Single replacements in a nanobody against a Paracoccaceae HTH crp-type protein

The site posed a problem of mixed chemistry. Glutamates and arginines, which are costly to bury without polar partners, lay among nonpolar side chains on a surface made of helices, strands and loops. The target was an HTH crp-type domain-containing protein from Paracoccaceae, and the binder was a nanobody (VHH).

Target sequence: MARTRAAEVDRDGRTEVLLERFAEHYPIYQYAFVEFVVDHLTDLARSFEGDLQKMLLLAVIGQRRLRAIREAGGDPRAVPAERMSVSASRLADVTGIPRESVRRKLARMEERGWIAQAADGGWFILADESGTDTRVRRDLAEVDLRSRRRVARLVADLEALCDRPGG

Starting nanobody sequence: EVQLVESGGGLVQAGGSLRLSCAASGSISSNNIMGWYRQAPGKQRVVVASINSKGRISYSNSVKGRFTISRDNAKNTVYLQMNSLKPEDTAVYYCWLVDEYPRMYWGQGTQVTVSS

A model of the two together, with the target as the first chain:
Amino acid sequence: MARTRAAEVDRDGRTEVLLERFAEHYPIYQYAFVEFVVDHLTDLARSFEGDLQKMLLLAVIGQRRLRAIREAGGDPRAVPAERMSVSASRLADVTGIPRESVRRKLARMEERGWIAQAADGGWFILADESGTDTRVRRDLAEVDLRSRRRVARLVADLEALCDRPGG
Amino acid sequence: EVQLVESGGGLVQAGGSLRLSCAASGSISSNNIMGWYRQAPGKQRVVVASINSKGRISYSNSVKGRFTISRDNAKNTVYLQMNSLKPEDTAVYYCWLVDEYPRMYWGQGTQVTVSS
Repeated sequence: MARTRAAEVDRDGRTEVLLERFAEHYPIYQYAFVEFVVDHLTDLARSFEGDLQKMLLLAVIGQRRLRAIREAGGDPRAVPAERMSVSASRLADVTGIPRESVRRKLARMEERGWIAQAADGGWFILADESGTDTRVRRDLAEVDLRSRRRVARLVADLEALCDRPGG
Repeated sequence: EVQLVESGGGLVQAGGSLRLSCAASGSISSNNIMGWYRQAPGKQRVVVASINSKGRISYSNSVKGRFTISRDNAKNTVYLQMNSLKPEDTAVYYCWLVDEYPRMYWGQGTQVTVSS
């Protein structure tokens, strides 16, 4: 997804404005951001049986899937599993989680039906019958809804800093 | 466009054995994963065993050493030999297939009941 040069410059200018407003109203910024982080991570931890390392592993595999779909023009049905997979070795390198722990956590997520091993031995997220949704997304639908609400609230709170007088 | 038909379920005493079969038909890619999952009443489906077209096998810890998965690529058929069955193995067992794009297909399930 290429962006225009004008859009990139506008984002940089918007970023600088936001940084100034965060500094001017630092306690308000800090409270909103830390509340988001605590609530979000606590919710994710509960959803992964207290194991945020499983969440991190799944997120890395998920990013690989999204990147592969983007590179194929946005149609997940056109992407072979091997282009969406990540090896256990690569997962350990990227996350810093010991290799044996990675394998154990992947096996538990495989048992849930969330991920599988491709022919090359790498791990990928299972799609549903349509090829456009996943078992992971269906199982985590309520977590996703709560996450989107938290993000929307954070955005609204931080944007309100731009509206404060005395800036 | 892929159909899966399971067979071999039934009632068996604890300690006994059953052999499940699943035949796949339709447009099946040469690169695929076949396997089994099970769902006990009121519980989530869990993957039991899988085998890819190159013969790579995975088992859940709860069945390692008791269950053996195998496949016949010429017949597009997967088998699950279940030995030393326990009452906690009671569930509906579903055959599944994941193609190379990775779309998932599954059958209607076959009941396995292990009496104590």

All structures and binding outcomes here were computed predictions, and none was measured experimentally. Each mutant carried one replacement in the nanobody and was compared with the parent sequence, meaning the best design up to that point. Residues were numbered sequentially along each chain, not by an antibody scheme.

(1) Ile33 to Leu, in CDR1, was predicted to bind more weakly. The replacement moved the branch point of a nonpolar side chain without changing its size. Neither the starting nanobody nor the mutant could be placed reliably on the target, so no contact explained the result.

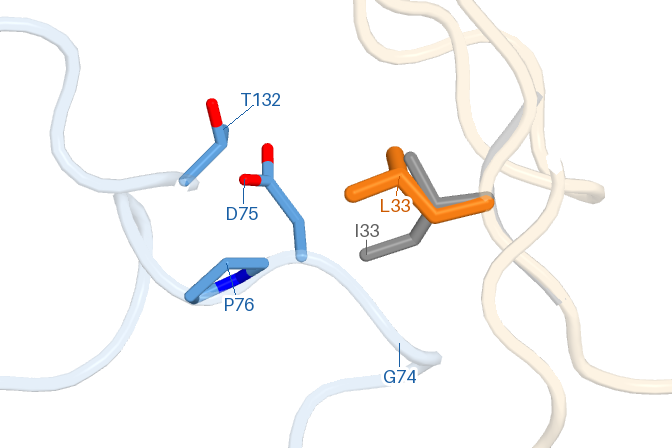
Ile33 to Leu near target Gly74, Asp75, Pro76 and Thr132, with the earlier binder overlaid on the mutant's pose, the old side chain gray, the new one orange and target residues blue. Each close-up shows one of several predicted models, with close polar atoms joined by dashes; the description keeps to bonds found in a majority of the models.

(2) With Glu100 to Leu, in CDR3, the nanobody was predicted to bind more weakly. An acidic side chain became a hydrocarbon, but the binding geometry was uncertain before and after, and the loss could not be traced to a target residue.

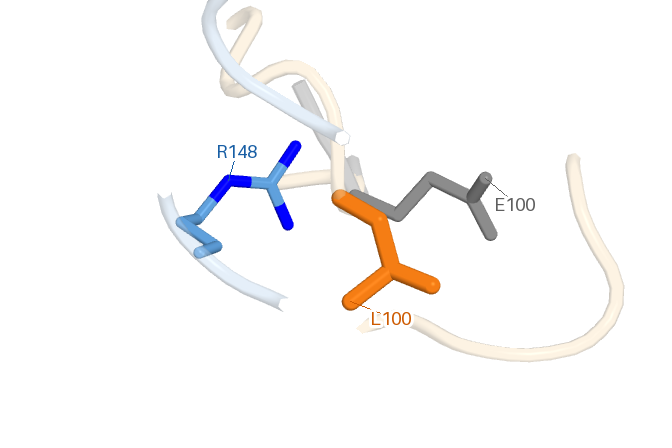
Glu100 to Leu near target Arg148, with the earlier binder overlaid on the mutant's pose.

(3) Val98 to Leu, also in CDR3, weakened predicted binding. Leucine kept the position nonpolar and added a carbon. Without a dependable model of either complex, the cause remained open.

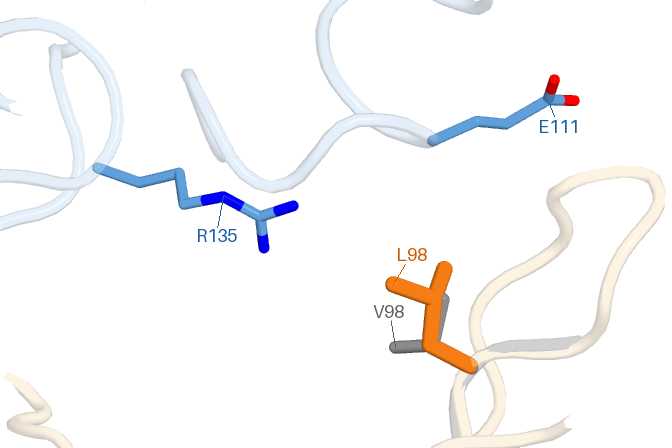
Val98 to Leu near target Glu111 and Arg135, with the earlier binder overlaid on the mutant's pose.

(4) Arg56 to Leu, in CDR2, gave a mutant predicted to bind more weakly. It removed a positive charge and the side chain's hydrogen-bond donors, although no partner for them could be assigned.

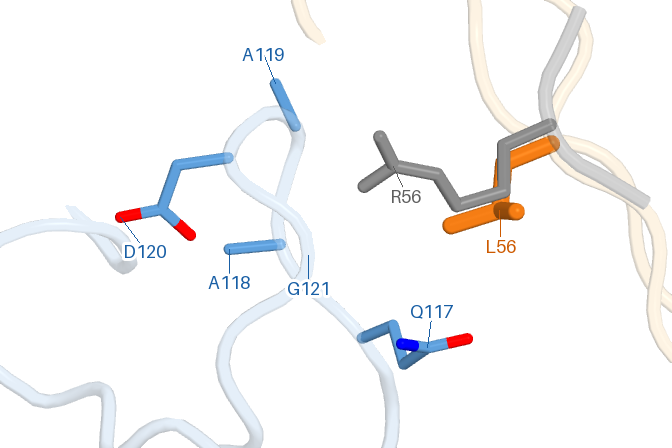
Arg56 to Leu beside the target stretch from Gln117 to Gly121.

(5) Pro102 to Phe, in CDR3, was predicted to bind more weakly. A compact residue that restrains the backbone gave way to a bulky aromatic one, and the interface stayed undefined.

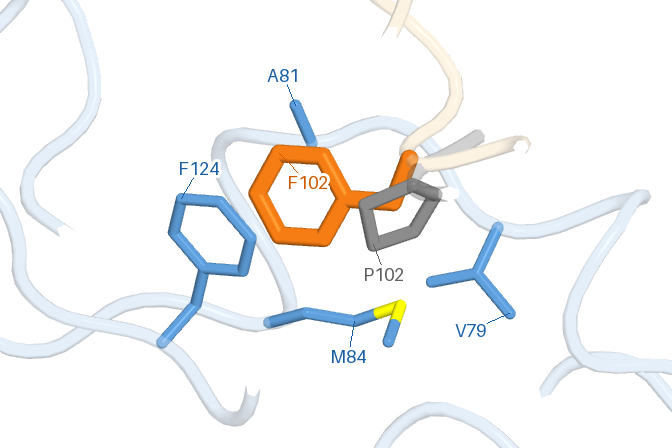
Pro102 to Phe with target Val79, Ala81, Met84 and Phe124.

(6) Ser58 to Tyr, in CDR2, lowered predicted affinity. Tyrosine retained a hydroxyl but held it much farther out, on a large ring. There were again no trustworthy contacts to interpret, and the starting nanobody remained the parent sequence.

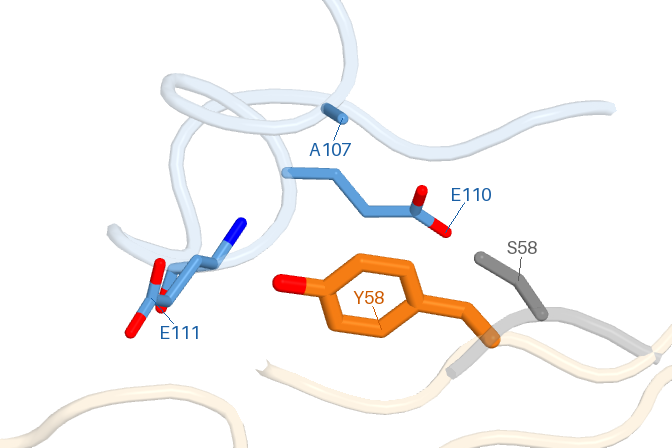
Ser58 to Tyr with target Ala107, Glu110 and Glu111.

(7) Lys54 to Pro, in CDR2, was predicted to bind more tightly. The nanobody now took a well-defined position, with Pro54 resting against Ala119 in a target loop. Proline's nonpolar ring plausibly suited the alanine methyl group better than a long, charged lysine did, and it may also have steadied the CDR2 turn. This mutant became the parent sequence.

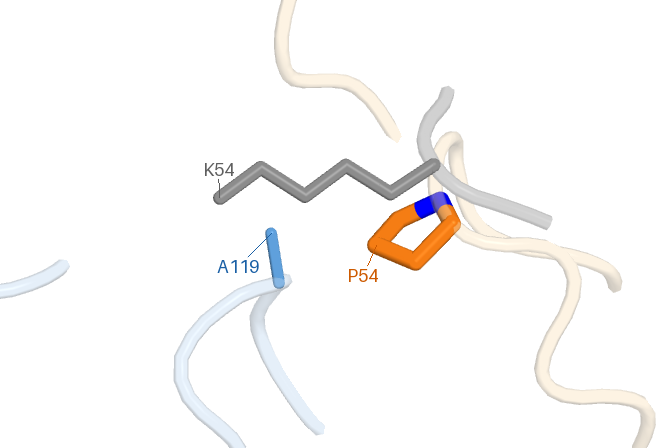
Lys54 to Pro with target Ala119.

(8) Arg56 to Tyr was predicted to bind far more weakly. In the parent sequence, Arg56 formed a salt bridge with Glu110 on a target helix, and it both hydrogen-bonded to and lay against Gln117 on a target strand. The mutant had no reliable placement, probably in part because neutral tyrosine could not form that ion pair.

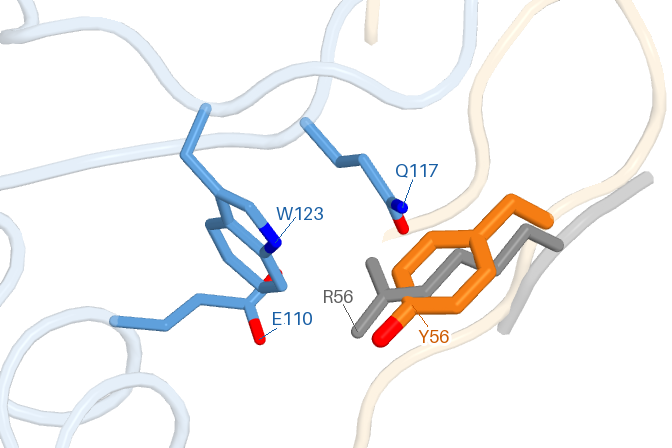
Arg56 to Tyr with target Glu110, Gln117 and Trp123.

(9) After Ser58 to Thr, the nanobody was predicted to bind much more weakly. Ser58 had hydrogen-bonded to target Glu110, and the mutant's interface was uncertain. Threonine, like tyrosine earlier, kept a hydroxyl but added bulk, which suggested that this bond needed a small donor.

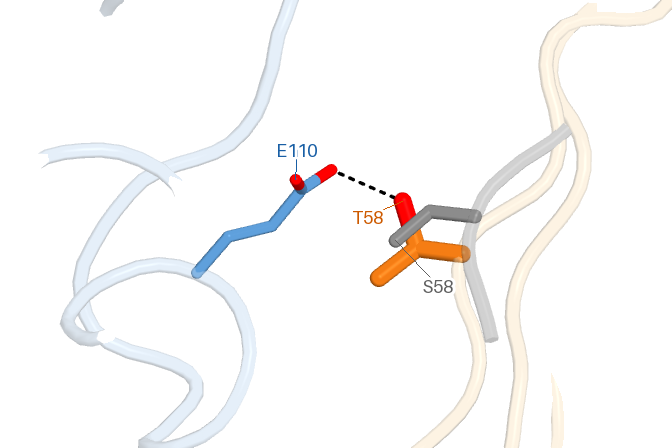
Ser58 to Thr with target Glu110.

(10) Val98 to Met sharply weakened predicted binding. Valine had nestled against target Phe124 and Leu126, whereas the mutant found no settled orientation. Methionine and the earlier leucine were both nonpolar but longer, so this hydrophobic patch appeared to select for shape as well.

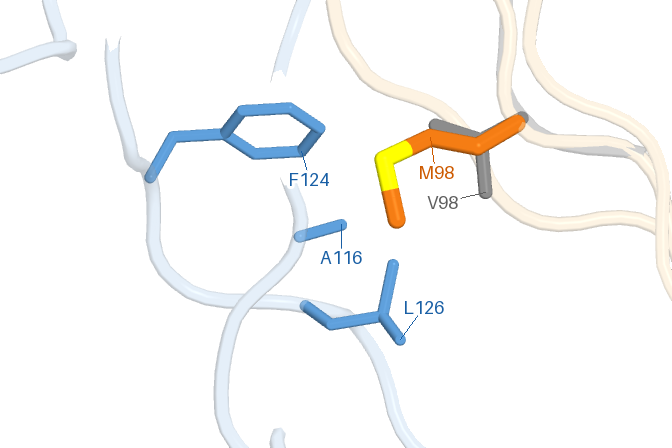
Val98 to Met with target Ala116, Phe124 and Leu126, the mutant overlaid on the earlier design's pose.

(11) Pro102 to Tyr was predicted to bind far more weakly. Proline had touched target Ala81, Met84 and Phe124, and with tyrosine the complex was no longer well defined. Together with the phenylalanine result, this implied too little room for an aromatic ring, despite the nonpolar surroundings.

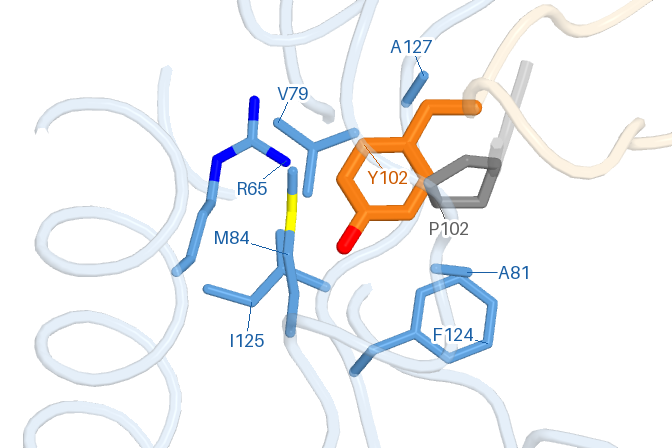
Pro102 to Tyr with target residues including Ala81, Met84, Phe124 and Ala127.

(12) Arg56 to Lys produced a mutant predicted to bind much more weakly. The positive charge was preserved, yet the nanobody could not be positioned with confidence. Since leucine and tyrosine had also lost ground, the likely requirement was arginine's flat guanidinium group, whose reach and multiple donors could serve target Glu110 and Gln117 together.

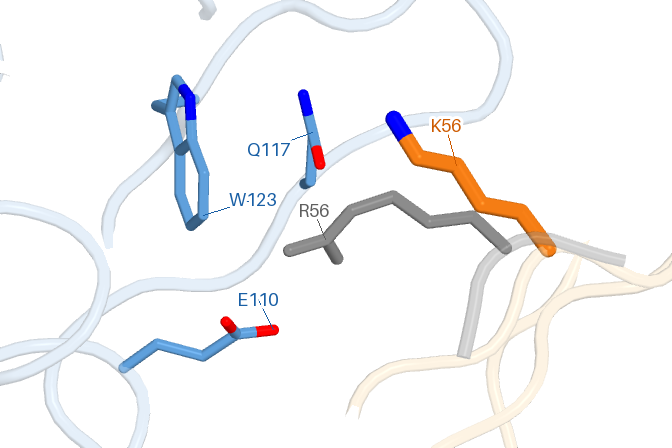
Arg56 to Lys with target Glu110, Gln117 and Trp123.

(13) Tyr101 to Thr, in CDR3, caused a large drop in predicted affinity. Tyrosine had lain against Val79 and Pro80 in a target loop, and the mutant's contacts could not be established. Threonine offered a hydroxyl but presumably too little surface to cover those residues.

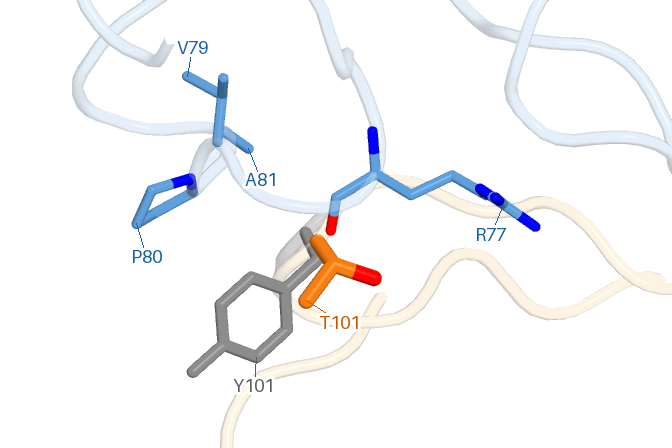
Tyr101 to Thr with target Arg77, Val79, Pro80 and Ala81.

(14) Tyr101 to Ile was predicted to bind far more weakly, and it too left the binding mode uncertain. Hydrophobicity alone therefore seemed insufficient against target Val79 and Pro80. Aromatic rings often stack well on proline, and neither isoleucine nor threonine could supply such a face. The parent sequence still carried only Lys54 to Pro.

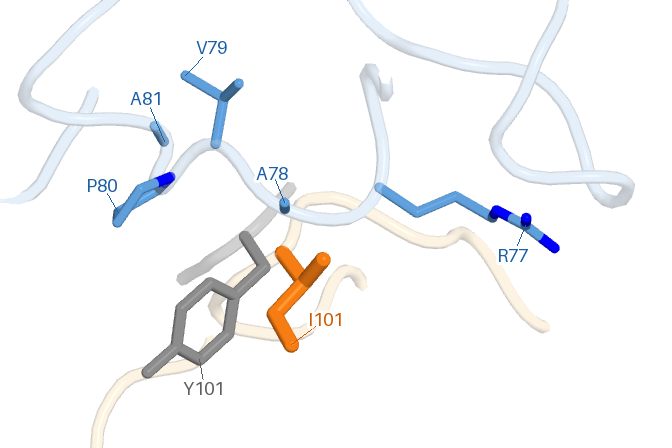
Tyr101 to Ile beside the target stretch from Arg77 to Ala81.

(15) Pro102 to Ala was predicted to bind far more tightly. Alanine gave up proline's contacts with target Ala81 and Met84, stayed against Phe124, and gained a main-chain hydrogen bond with the backbone of target Ala127. Elsewhere, framework Ser60 came into contact with target Glu111. Unlike proline, alanine has a backbone NH and can adopt a more extended conformation, either of which could have allowed the new bond. Phenylalanine and tyrosine shared those features, so small size probably mattered too. The replacement joined Pro54 in the parent sequence.

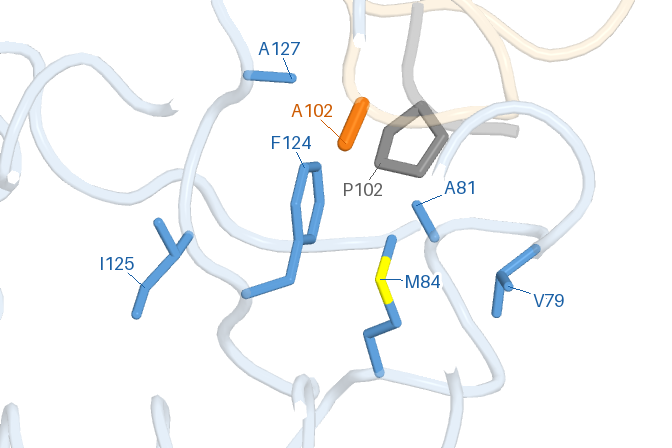
Pro102 to Ala with target residues including Ala81, Met84, Phe124 and Ala127.

(16) With Met104 to Thr, in CDR3, the nanobody was predicted to bind more tightly. Methionine had bonded to target Ala127 only backbone to backbone. Threonine kept that bond, extended the pairing to target Glu129, and used its hydroxyl to bond to the Ala127 backbone. Framework Tyr37 also met target Gly113, and CDR3 Tyr105 met target Glu129. A short polar side chain apparently suited the accessible backbone of this target loop, and the replacement was carried forward.

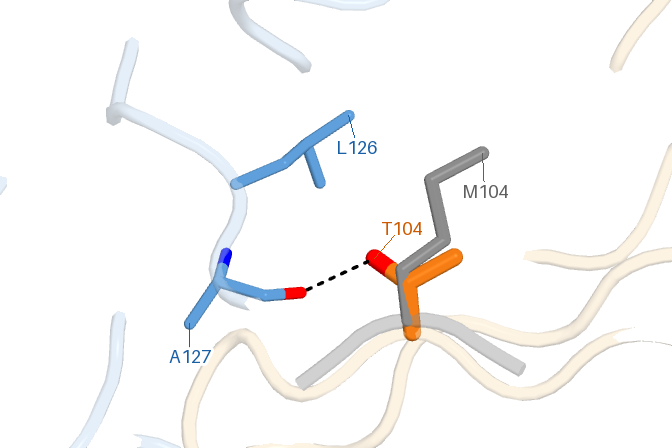
Met104 to Thr with target Leu126 and Ala127.

(17) Glu100 to Gln left predicted binding essentially unchanged and was not adopted. Both residues hydrogen-bonded through their main chain to the backbone of target Ala81, so the charge appeared dispensable. The earlier loss with leucine hinted that polarity still mattered, although it arose in the starting nanobody.

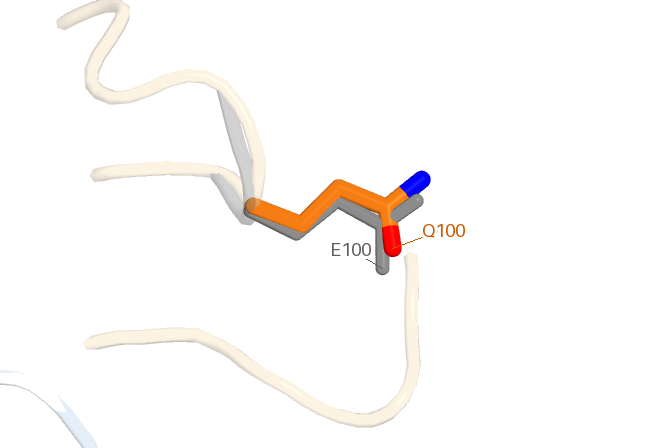
Glu100 to Gln, with no target residue near enough to be drawn.

The best design combined Lys54 to Pro, Pro102 to Ala and Met104 to Thr. It had a confidently modelled interface and was predicted to bind far more tightly than the starting nanobody.

Final nanobody sequence: EVQLVESGGGLVQAGGSLRLSCAASGSISSNNIMGWYRQAPGKQRVVVASINSPGRISYSNSVKGRFTISRDNAKNTVYLQMNSLKPEDTAVYYCWLVDEYARTYWGQGTQVTVSS

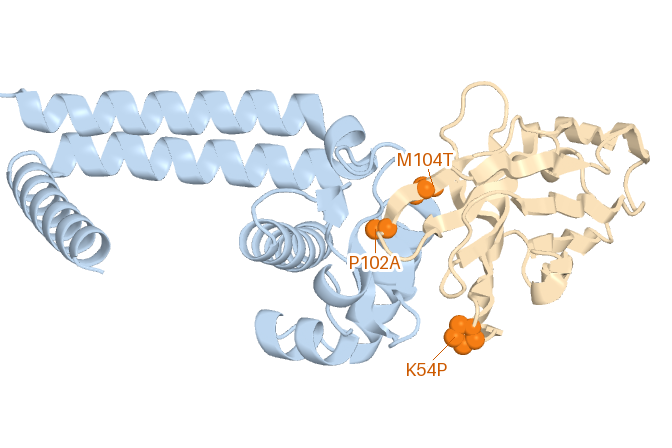
The whole final complex, with the target pale blue, the nanobody pale orange and its changed side chains Pro54, Ala102 and Thr104 as orange spheres.

The predictions favored an interface carried mainly by CDR2 and CDR3. In CDR2, they favored proline at 54 against target Ala119, arginine at 56 for target Glu110 and Gln117, and serine at 58 as a small hydrogen-bond donor to the same glutamate. In CDR3, they favored compact valine at 98 against target Phe124 and Leu126, with CDR1 Ile33 also touching Phe124, and an aromatic tyrosine at 101 over target Val79 and Pro80. Small alanine at 102 and hydroxyl-bearing threonine at 104 supported backbone pairing with the target loop at Ala127 and Glu129, while position 100 accepted glutamate or glutamine.

The predictions disfavored added bulk at nanobody positions 58 and 98, aromatic rings at 102, loss of the ring at 101, leucine at 33 or 100, and every tested substitute for Arg56. Even conservative replacements were costly at 56, 58 and 98, suggesting that this site needed the particular shape of a side chain as much as its chemical class.